Side-chain edits in an antibody Fv designed against glutaredoxin

The target is glutaredoxin: MNEPAQARVRLYSRPGCHLCDEARVVVEGVCAELGERYDEVDIDGDPELTHRFGEEIPVTFVDGRQHDYWRVDADRLRRALAR

The starting Fv, numbered sequentially along its heavy chain (HC) and light chain (LC), is: VH: EVQLVESGGGLVQPGGSLRLSCAASGFDFSDKFMNWVRQAPGKGLEWVGEIGNSGGGYTTHYAESVKGRFTISRDDSKNSLYLQMNSLKTEDTAVYYCARLYLYVFGYGGGPPPPPPWGQGTTVTVSS VL: DIVMTQTPLSLSVTPGQPASISCKSSQSLDDGFGILRLNWVLQKPGQSPQRLIYEVSNRFSGVPDRFSGSGSGTDFTLKISRVEAEDVGVYYCMQDQLPPTFGQGTKLEIK

In silico complex, binder last:
């Protein structure tokens, strides 16, 4: 059985970002609990991503749609992934 | 109340230098990207450059017309934005605005955001 | 850089009548996340610019509902359903990707 090609959750972040570390803990925990995957995109080094998200990081997407910014609520994320 | 107030404009000869300041108040300046925009007499608006926040390492970007001559900096402890202008040309004559151009950070459940602020402008005249 | 082209460059309108301003971009304004980064800015006589519309059609707070924006791809329109005296000034479309760029401006006058 092949694994899915893409994770359902994407976290846009930056190194040394405290809020990003907090969001990652929540995302990783919920994904592990529900058997889902996430990937993380470092916005540094990409001028367009930095321009787009630099005031909002960390930014969380679920199924290609923006879900949360700055903080992630575990219950909201569980509900989004249950669909 | 959110305010941006520019200062430091004046008359300067071609080849000269001038430093503009922008004092910010009424919002969390340190988290925001900031921009300079100028308007030559009788002309439209032209973006000059931007500077990012501390989390992004204060990354700067400039319009090609000013790259290498202008430097944007900020001092978050003073809620201040700066534009250092060197090797000034007559084409740099304009009213200079500091502004927030980046769209309001969207949150879930909120109503329409307030318009991002612009300063009143400070006039720079480059003339022999 | 993305070139923004406005038409008309000047518009004279009888009070109470509608006005329409077109803006064309040299390329799609989709930021890669499905958001069209088109804004409208007004500069009233003797004043600093102020933002009216973001993401094509969304009014900032305090902007009267007689202002509406529409468009897709590279073609965008600002409409004023009934022009009032306070609406005079120069209207710019602006895209806010890097680098941000403005249209040439459309001067709205009351006749």
């Amino acid at each position: 059985m092949n694994e899915p090609a893409q994770a359902r959750v994407r976290l846009y972040s930056r190194p040394g970002c405290h809020l990003c570390d907090e969001a990652r803990v929540v995302v990783e925990g919920v994904c592990a609990e529900l058997g889902e995957r996430y990937d993380e995109v470092d916005i540094d080094g990409d001028p367009e991503l930095t321009h787009r998200f630099g005031e909002e990081i960390p930014v969380t997407f679920v199924d290609g749609r923006q879900h949360d910014y700055w903080r992630v609520d575990a219950d909201r994320l569980r509900r989004a992934l249950a669909r | 109340e959110v305010q941006l107030v520019e200062s430091g404009g004046g008359l300067v000869q071609p080849g000269g230098s001038l430093r503009l300041s922008c004092a910010a108040s009424g919002f969390d300046f340190s988290d925001k990207f900031m921009n300079w925009v100028r308007q030559a007499p009788g002309k439209g608006l032209e973006w000059v450059g931007e500077i990012g926040n501390s989390g992004g390492g204060y990354t700067t970007h400039y319009a090609e017309s000013v790259k290498g001559r202008f430097t944007i900096s900020r001092d978050d402890s003073k809620n201040s934005l700066y534009l250092q202008m060197n090797s000034l040309k007559t084409e740099d004559t304009a009213v200079y605005y500091c502004a927030r151009l980046y769209l309001y950070v969207f949150g879930y459940g909120g109503g329409p955001p307030p318009p991002p602020p612009w300063g009143q402008g400070t006039t720079v005249t480059v003339s022999s | 850089d993305i070139v923004m082209t406005q038409t008309p460059l000047s518009l004279s309108v009888t009070p109470g009548q509608p006005a329409s301003i077109s803006c064309k971009s040299s390329q799609s304004l989709d930021d890669g996340f499905g958001i069209l980064r088109l804004n409208w800015v007004l500069q009233k006589p003797g004043q600093s610019p102020q933002r009216l519309i973001y993401e094509v059609s969304n009014r900032f707070s305090g902007v009267p509902d007689r202002f509406s924006g529409s468009g897709s791809g590279t073609d965008f329109t600002l409409k004023i359903s009934r022009v009032e005296a306070e609406d005079v000034g120069v209207y710019y479309c602006m895209q806010d990707q890097l680098p941000p760029t403005f249209g040439q401006g459309t001067k709205l006058e009351i006749k």

Nothing here has been assayed, and all structures and effects on binding are a model's predictions.

The first design combines HC F33L in CDR-H1 with LC L98Y in CDR-L3, and ranks far lower than the starting Fv, which serves as the reference. In the reference, HC F33 rests against target T50, G54 and E55, and LC L98 against target P47 and H51. The variant cannot be placed reliably on the target, and the cost cannot be divided between the edits.

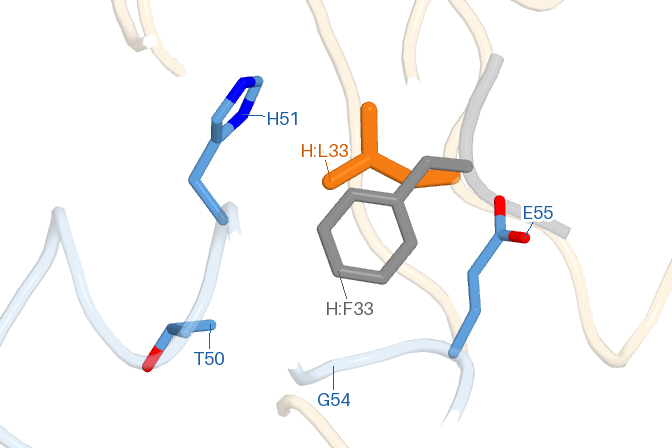
HC F33L, overlaid on the reference pose near target T50, H51, G54 and E55, with the old side chain gray, the new one orange and target residues blue. Throughout, dashed lines are the polar contacts of just the one model drawn; only those that persist from model to model count as bonds in the text.

LC L98V alone is predicted to diminish binding sharply. No dependable binding geometry emerges, but the shorter, β-branched valine may fail to reach target P47 and H51 as leucine does.

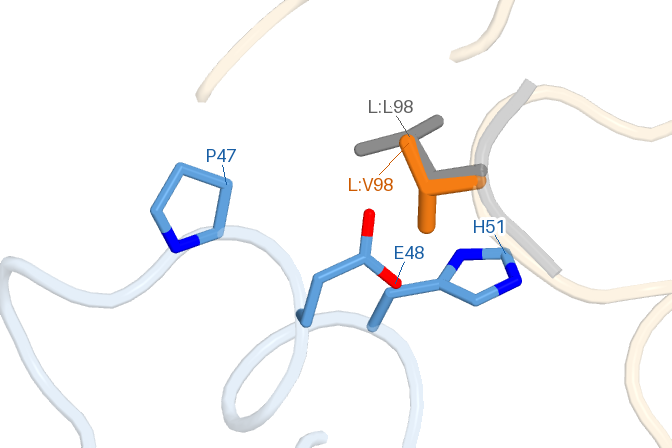
LC L98V, overlaid on the reference pose beside target P47, E48 and H51.

With HC D31N in CDR-H1 and HC Y102K in CDR-H3, the modelled interface improves. HC D31 only grazes target E55, whereas asparagine removes a like charge and hydrogen-bonds to that residue's backbone. The lysine preserves the tyrosine's packing against target H51 and R52, and trades a hydrogen bond to the R52 backbone for salt bridges with target E55 and E56. Better charge complementarity plausibly outweighs the loss of a bond between the LC D96 backbone and target H51, though neither edit is tested alone. Both are carried into the new reference.

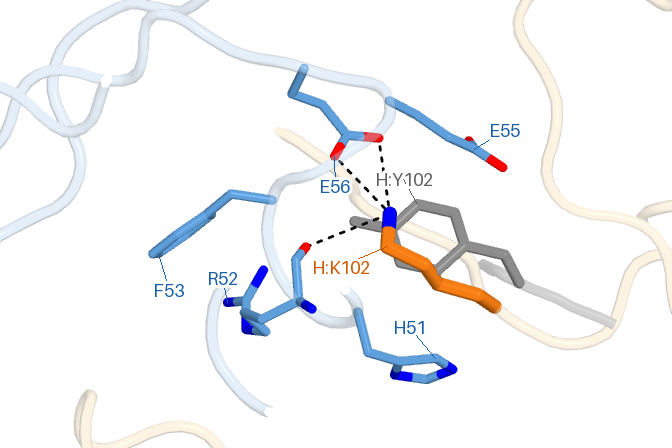
HC Y102K among target H51, R52, E55 and E56.

HC K102A ranks lower than this reference. Alanine gives up the salt bridges and the packing against target R52, and scarcely reaches target H51, suggesting that lysine contributes through both length and charge.

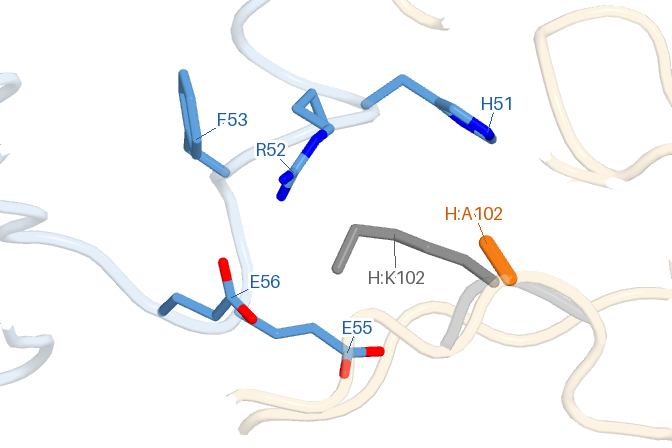
HC K102A with target H51, R52, E55 and E56.

Together, LC Q97G and LC L98Y are predicted to be damaging. The glycine backbone hydrogen-bonds to target H51, which glutamine only brushes, the LC D96 bond returns, and tyrosine adds contact with target P47. However, HC K102 loses its salt bridge to target E55. These mixed changes do not clearly explain the decline.

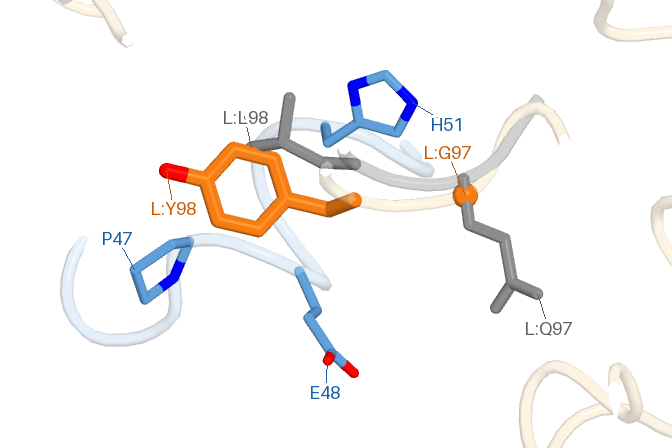
LC Q97G and L98Y near target P47, E48 and H51.

The design carrying LC L98T is predicted to bind more weakly. Threonine still lies against target H51 and adds a hydrogen bond to it, while the bridge from HC K102 to target E55 disappears. A polar contact seems a poor substitute for leucine's larger nonpolar surface.

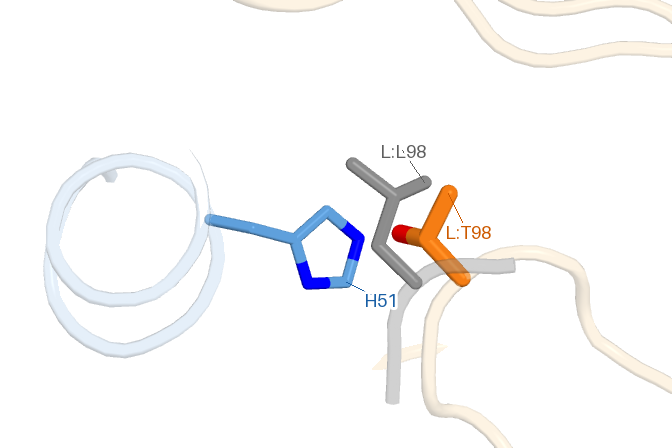
LC L98T beside target H51.

On introducing HC F33W, the modelled interface deteriorates severely. The reference phenylalanine fits against target H51, G54 and E55, and its backbone hydrogen-bonds to E55. The larger indole may be harder to accommodate, but the variant yields no trustworthy arrangement in which to check this.

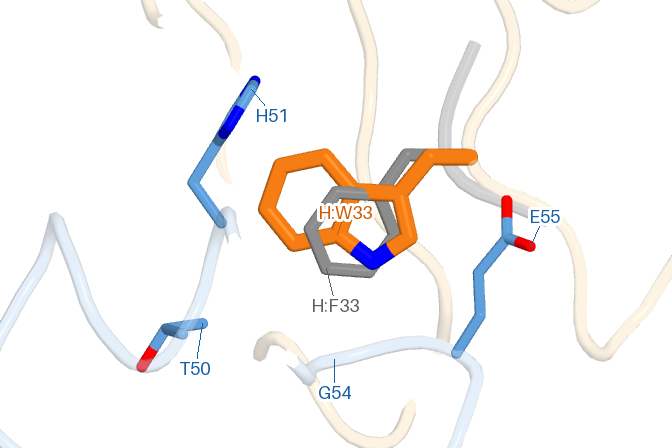
HC F33W with target T50, H51, G54 and E55.

The CDR-H3 pair HC Y104F and HC F106Q is predicted to be tolerated, ranking about level with the reference, which is retained. Residue HC 104 keeps target E56 and exchanges contact with target R52 for Y69, from which HC 106 largely withdraws. One change may offset the other. HC K102 also loses its bridge to target E55, so that loss alone is unlikely to explain the earlier declines.

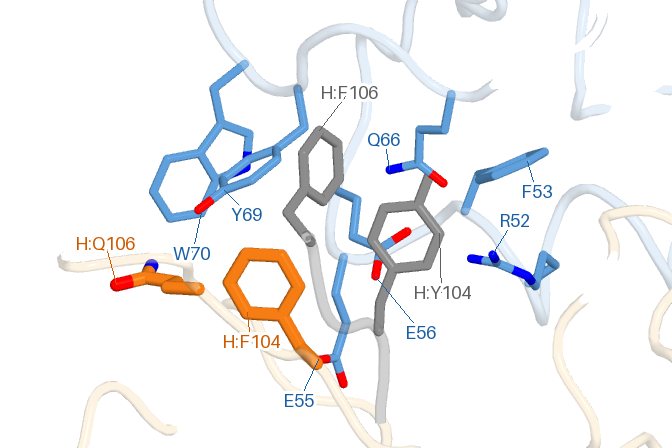
HC Y104F and F106Q near target R52, E56, Q66 and Y69.

Combining HC F106S with LC R37K in CDR-L1 is predicted to diminish binding. Serine replaces aromatic packing against target Y69 with a backbone hydrogen bond, and LC K37 leaves a positive charge beside target R52, as arginine does. HC K102 loses its salt bridges and its contact with target H51, which may account for part of the cost.

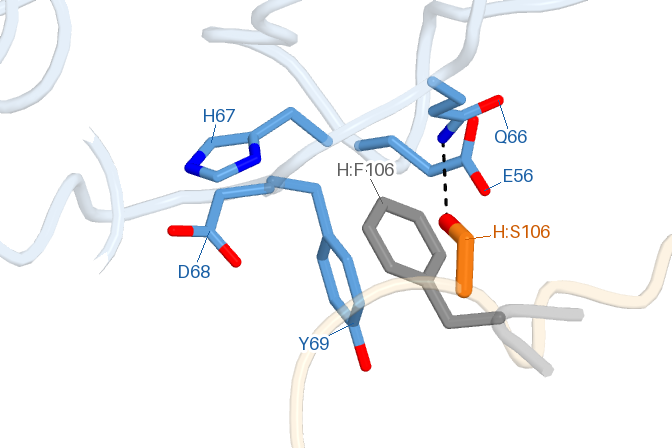
HC F106S beside target E56, Q66, D68 and Y69.

A design with LC F33Y in CDR-L1 and LC L98G ranks far lower. In the reference, LC F33 sits in a largely hydrophobic patch formed by target Y12, L49, R52, F53 and F61. Burying a hydroxyl there could be costly, as could removing the leucine from target H51. The edits are not separated, and the variant's placement is too uncertain to interpret.

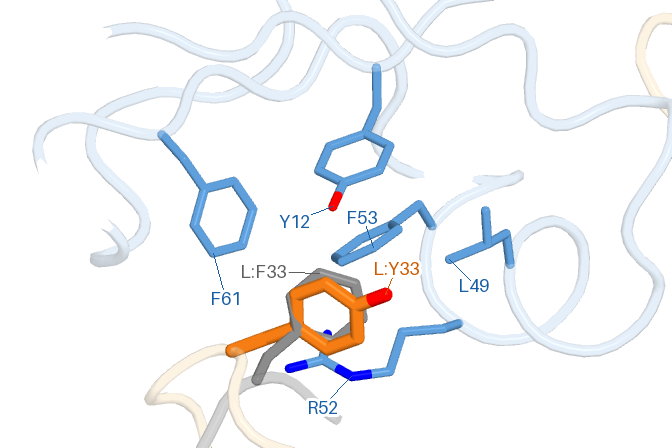
LC F33Y among target Y12, L49, R52, F53 and F61.

The modelled interface deteriorates with HC G55D in CDR-H2 and LC R37Q. Aspartate keeps glycine's backbone hydrogen bond to target R14, and glutamine lies against target R52 without the former charge repulsion. The cost may arise elsewhere: although new contacts form around target H51, HC F33 parts from it, HC K102 parts from target R52, and HC N31 loses its bond to target E55.

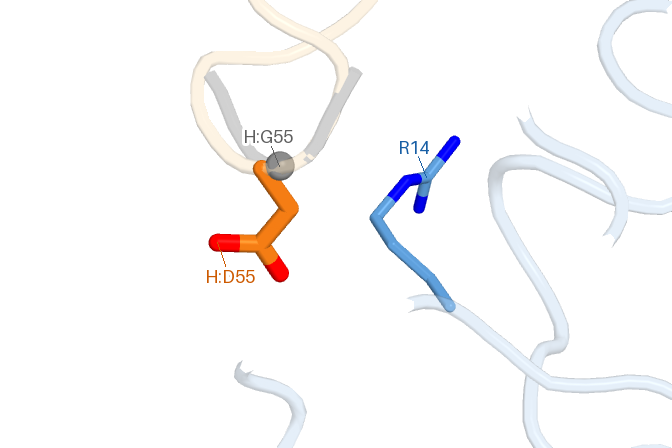
HC G55D next to target R14.

HC F33W paired with HC Y104F is predicted to bind more weakly. Here tryptophan can be placed, keeping the phenylalanine's contacts and adding target T50, while HC 104 loses target R52. Other contacts shift around target H51, and the hydrogen bonds from HC N31 and HC N53 to the target backbone at E55 and G54 disappear. The bulkier ring may displace its neighbours.

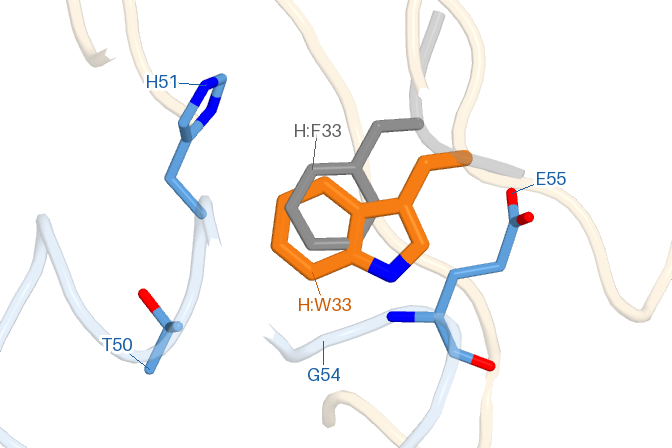
HC F33W against target T50, H51, G54 and E55.

HC Y104L is predicted to boost binding. Leucine retains the tyrosine's contacts with target R52 and E56 and also reaches target F53, while nearby HC F106 gains contact with target V59. A compact, branched side chain appears to fit here better than a ring, consistent with phenylalanine also missing F53. This design becomes the reference.

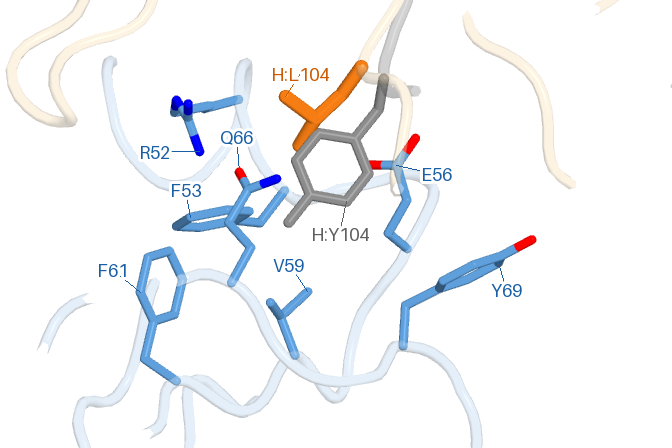
HC Y104L among target R52, F53, E56 and V59.

On this background, HC F33W with LC L98Y is predicted to be severely damaging. Both original residues touch target H51, so enlarging them together may crowd it, although no credible bound structure is available to confirm this.

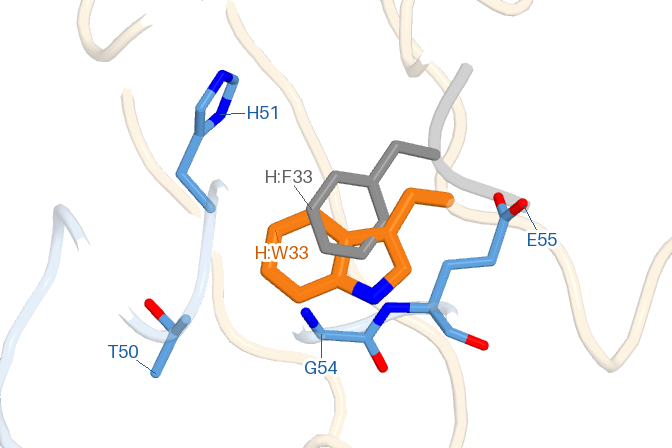
HC F33W near target T50, H51, G54 and E55.

The combination of HC K102L and LC R37K ranks far lower. Leucine still meets target H51 but loses lysine's packing and hydrogen bond at target R52 and its salt bridge with target E56. HC N31 and HC K32 also slip away from target E55, and HC L104 from R52. Since LC 37 remains a like charge beside R52, removal of the HC lysine is the likelier cause.

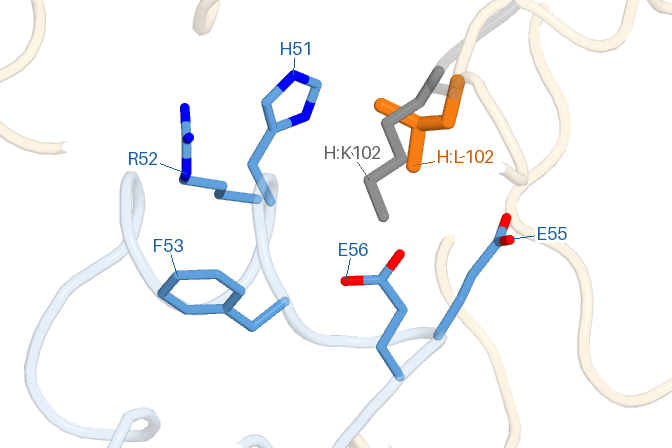
HC K102L with target H51, R52, E55 and E56.

With HC R100L and HC Y108L, both in CDR-H3, the Fv is predicted to bind more weakly. The arginine forms a salt bridge with target E55, and the tyrosine lies against target H67 and R76 while hydrogen-bonding to the H67 backbone. Neither leucine holds a consistent contact. HC K102 also loses target E56, and HC L104 loses target R52 and F53. A new bridge from HC K32 to target E55 apparently does not compensate.

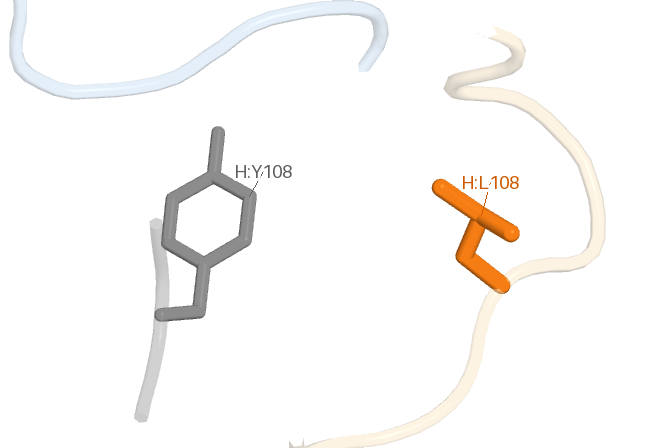
HC Y108L, with the earlier binder overlaid on the new pose and no target residue near enough to draw.

The best design overall therefore carries HC D31N, Y102K and Y104L. It ranks far higher than the starting Fv, and its interface is predicted with moderate confidence.

Its sequence is: VH: EVQLVESGGGLVQPGGSLRLSCAASGFDFSNKFMNWVRQAPGKGLEWVGEIGNSGGGYTTHYAESVKGRFTISRDDSKNSLYLQMNSLKTEDTAVYYCARLKLLVFGYGGGPPPPPPWGQGTTVTVSS VL: DIVMTQTPLSLSVTPGQPASISCKSSQSLDDGFGILRLNWVLQKPGQSPQRLIYEVSNRFSGVPDRFSGSGSGTDFTLKISRVEAEDVGVYYCMQDQLPPTFGQGTKLEIK

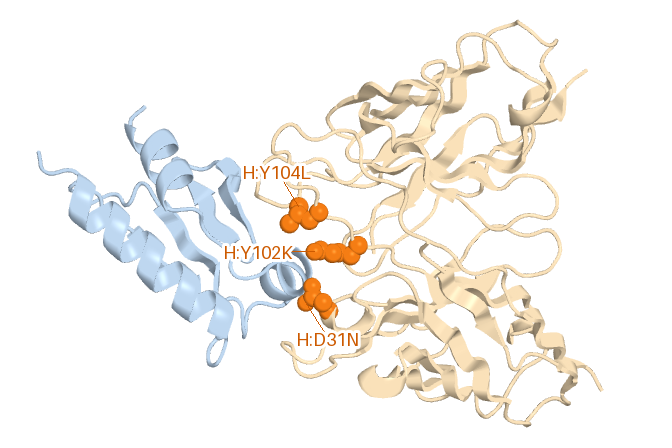
The final complex, with the target pale blue, the binder pale orange and the side chains from HC D31N, Y102K and Y104L as orange spheres.

The predictions favor a binder centred on the helical stretch from target H51 to E56. Its acidic end suits long, positive side chains, with HC R100 facing E55 and HC K102 facing E56, accompanied by a neutral hydrogen-bonding residue at HC 31. Nonpolar contacts appear sensitive to shape: the preferred set is phenylalanine at HC 33 over target G54, phenylalanine at LC 33 in the hydrophobic patch, leucine at HC 104 against target F53, and leucine at LC 98 against target H51. Around this core, HC E50, N53 and G55 supply hydrogen bonds, LC D31 pairs with target R52, and the aromatic HC F106 and Y108 cover the target strand from Q66 to Y69, although their separate contributions are untested.

The predictions disfavor alanine or leucine at HC 102, tryptophan at HC 33, and small β-branched residues at LC 98. Tyrosine at LC 33 or LC 98 is also suspect, though seen only alongside other edits. More generally, an added hydrogen bond or a relieved repulsion does not ensure a predicted gain, and the favored edits improve charge or shape matching while leaving most neighbouring contacts in place.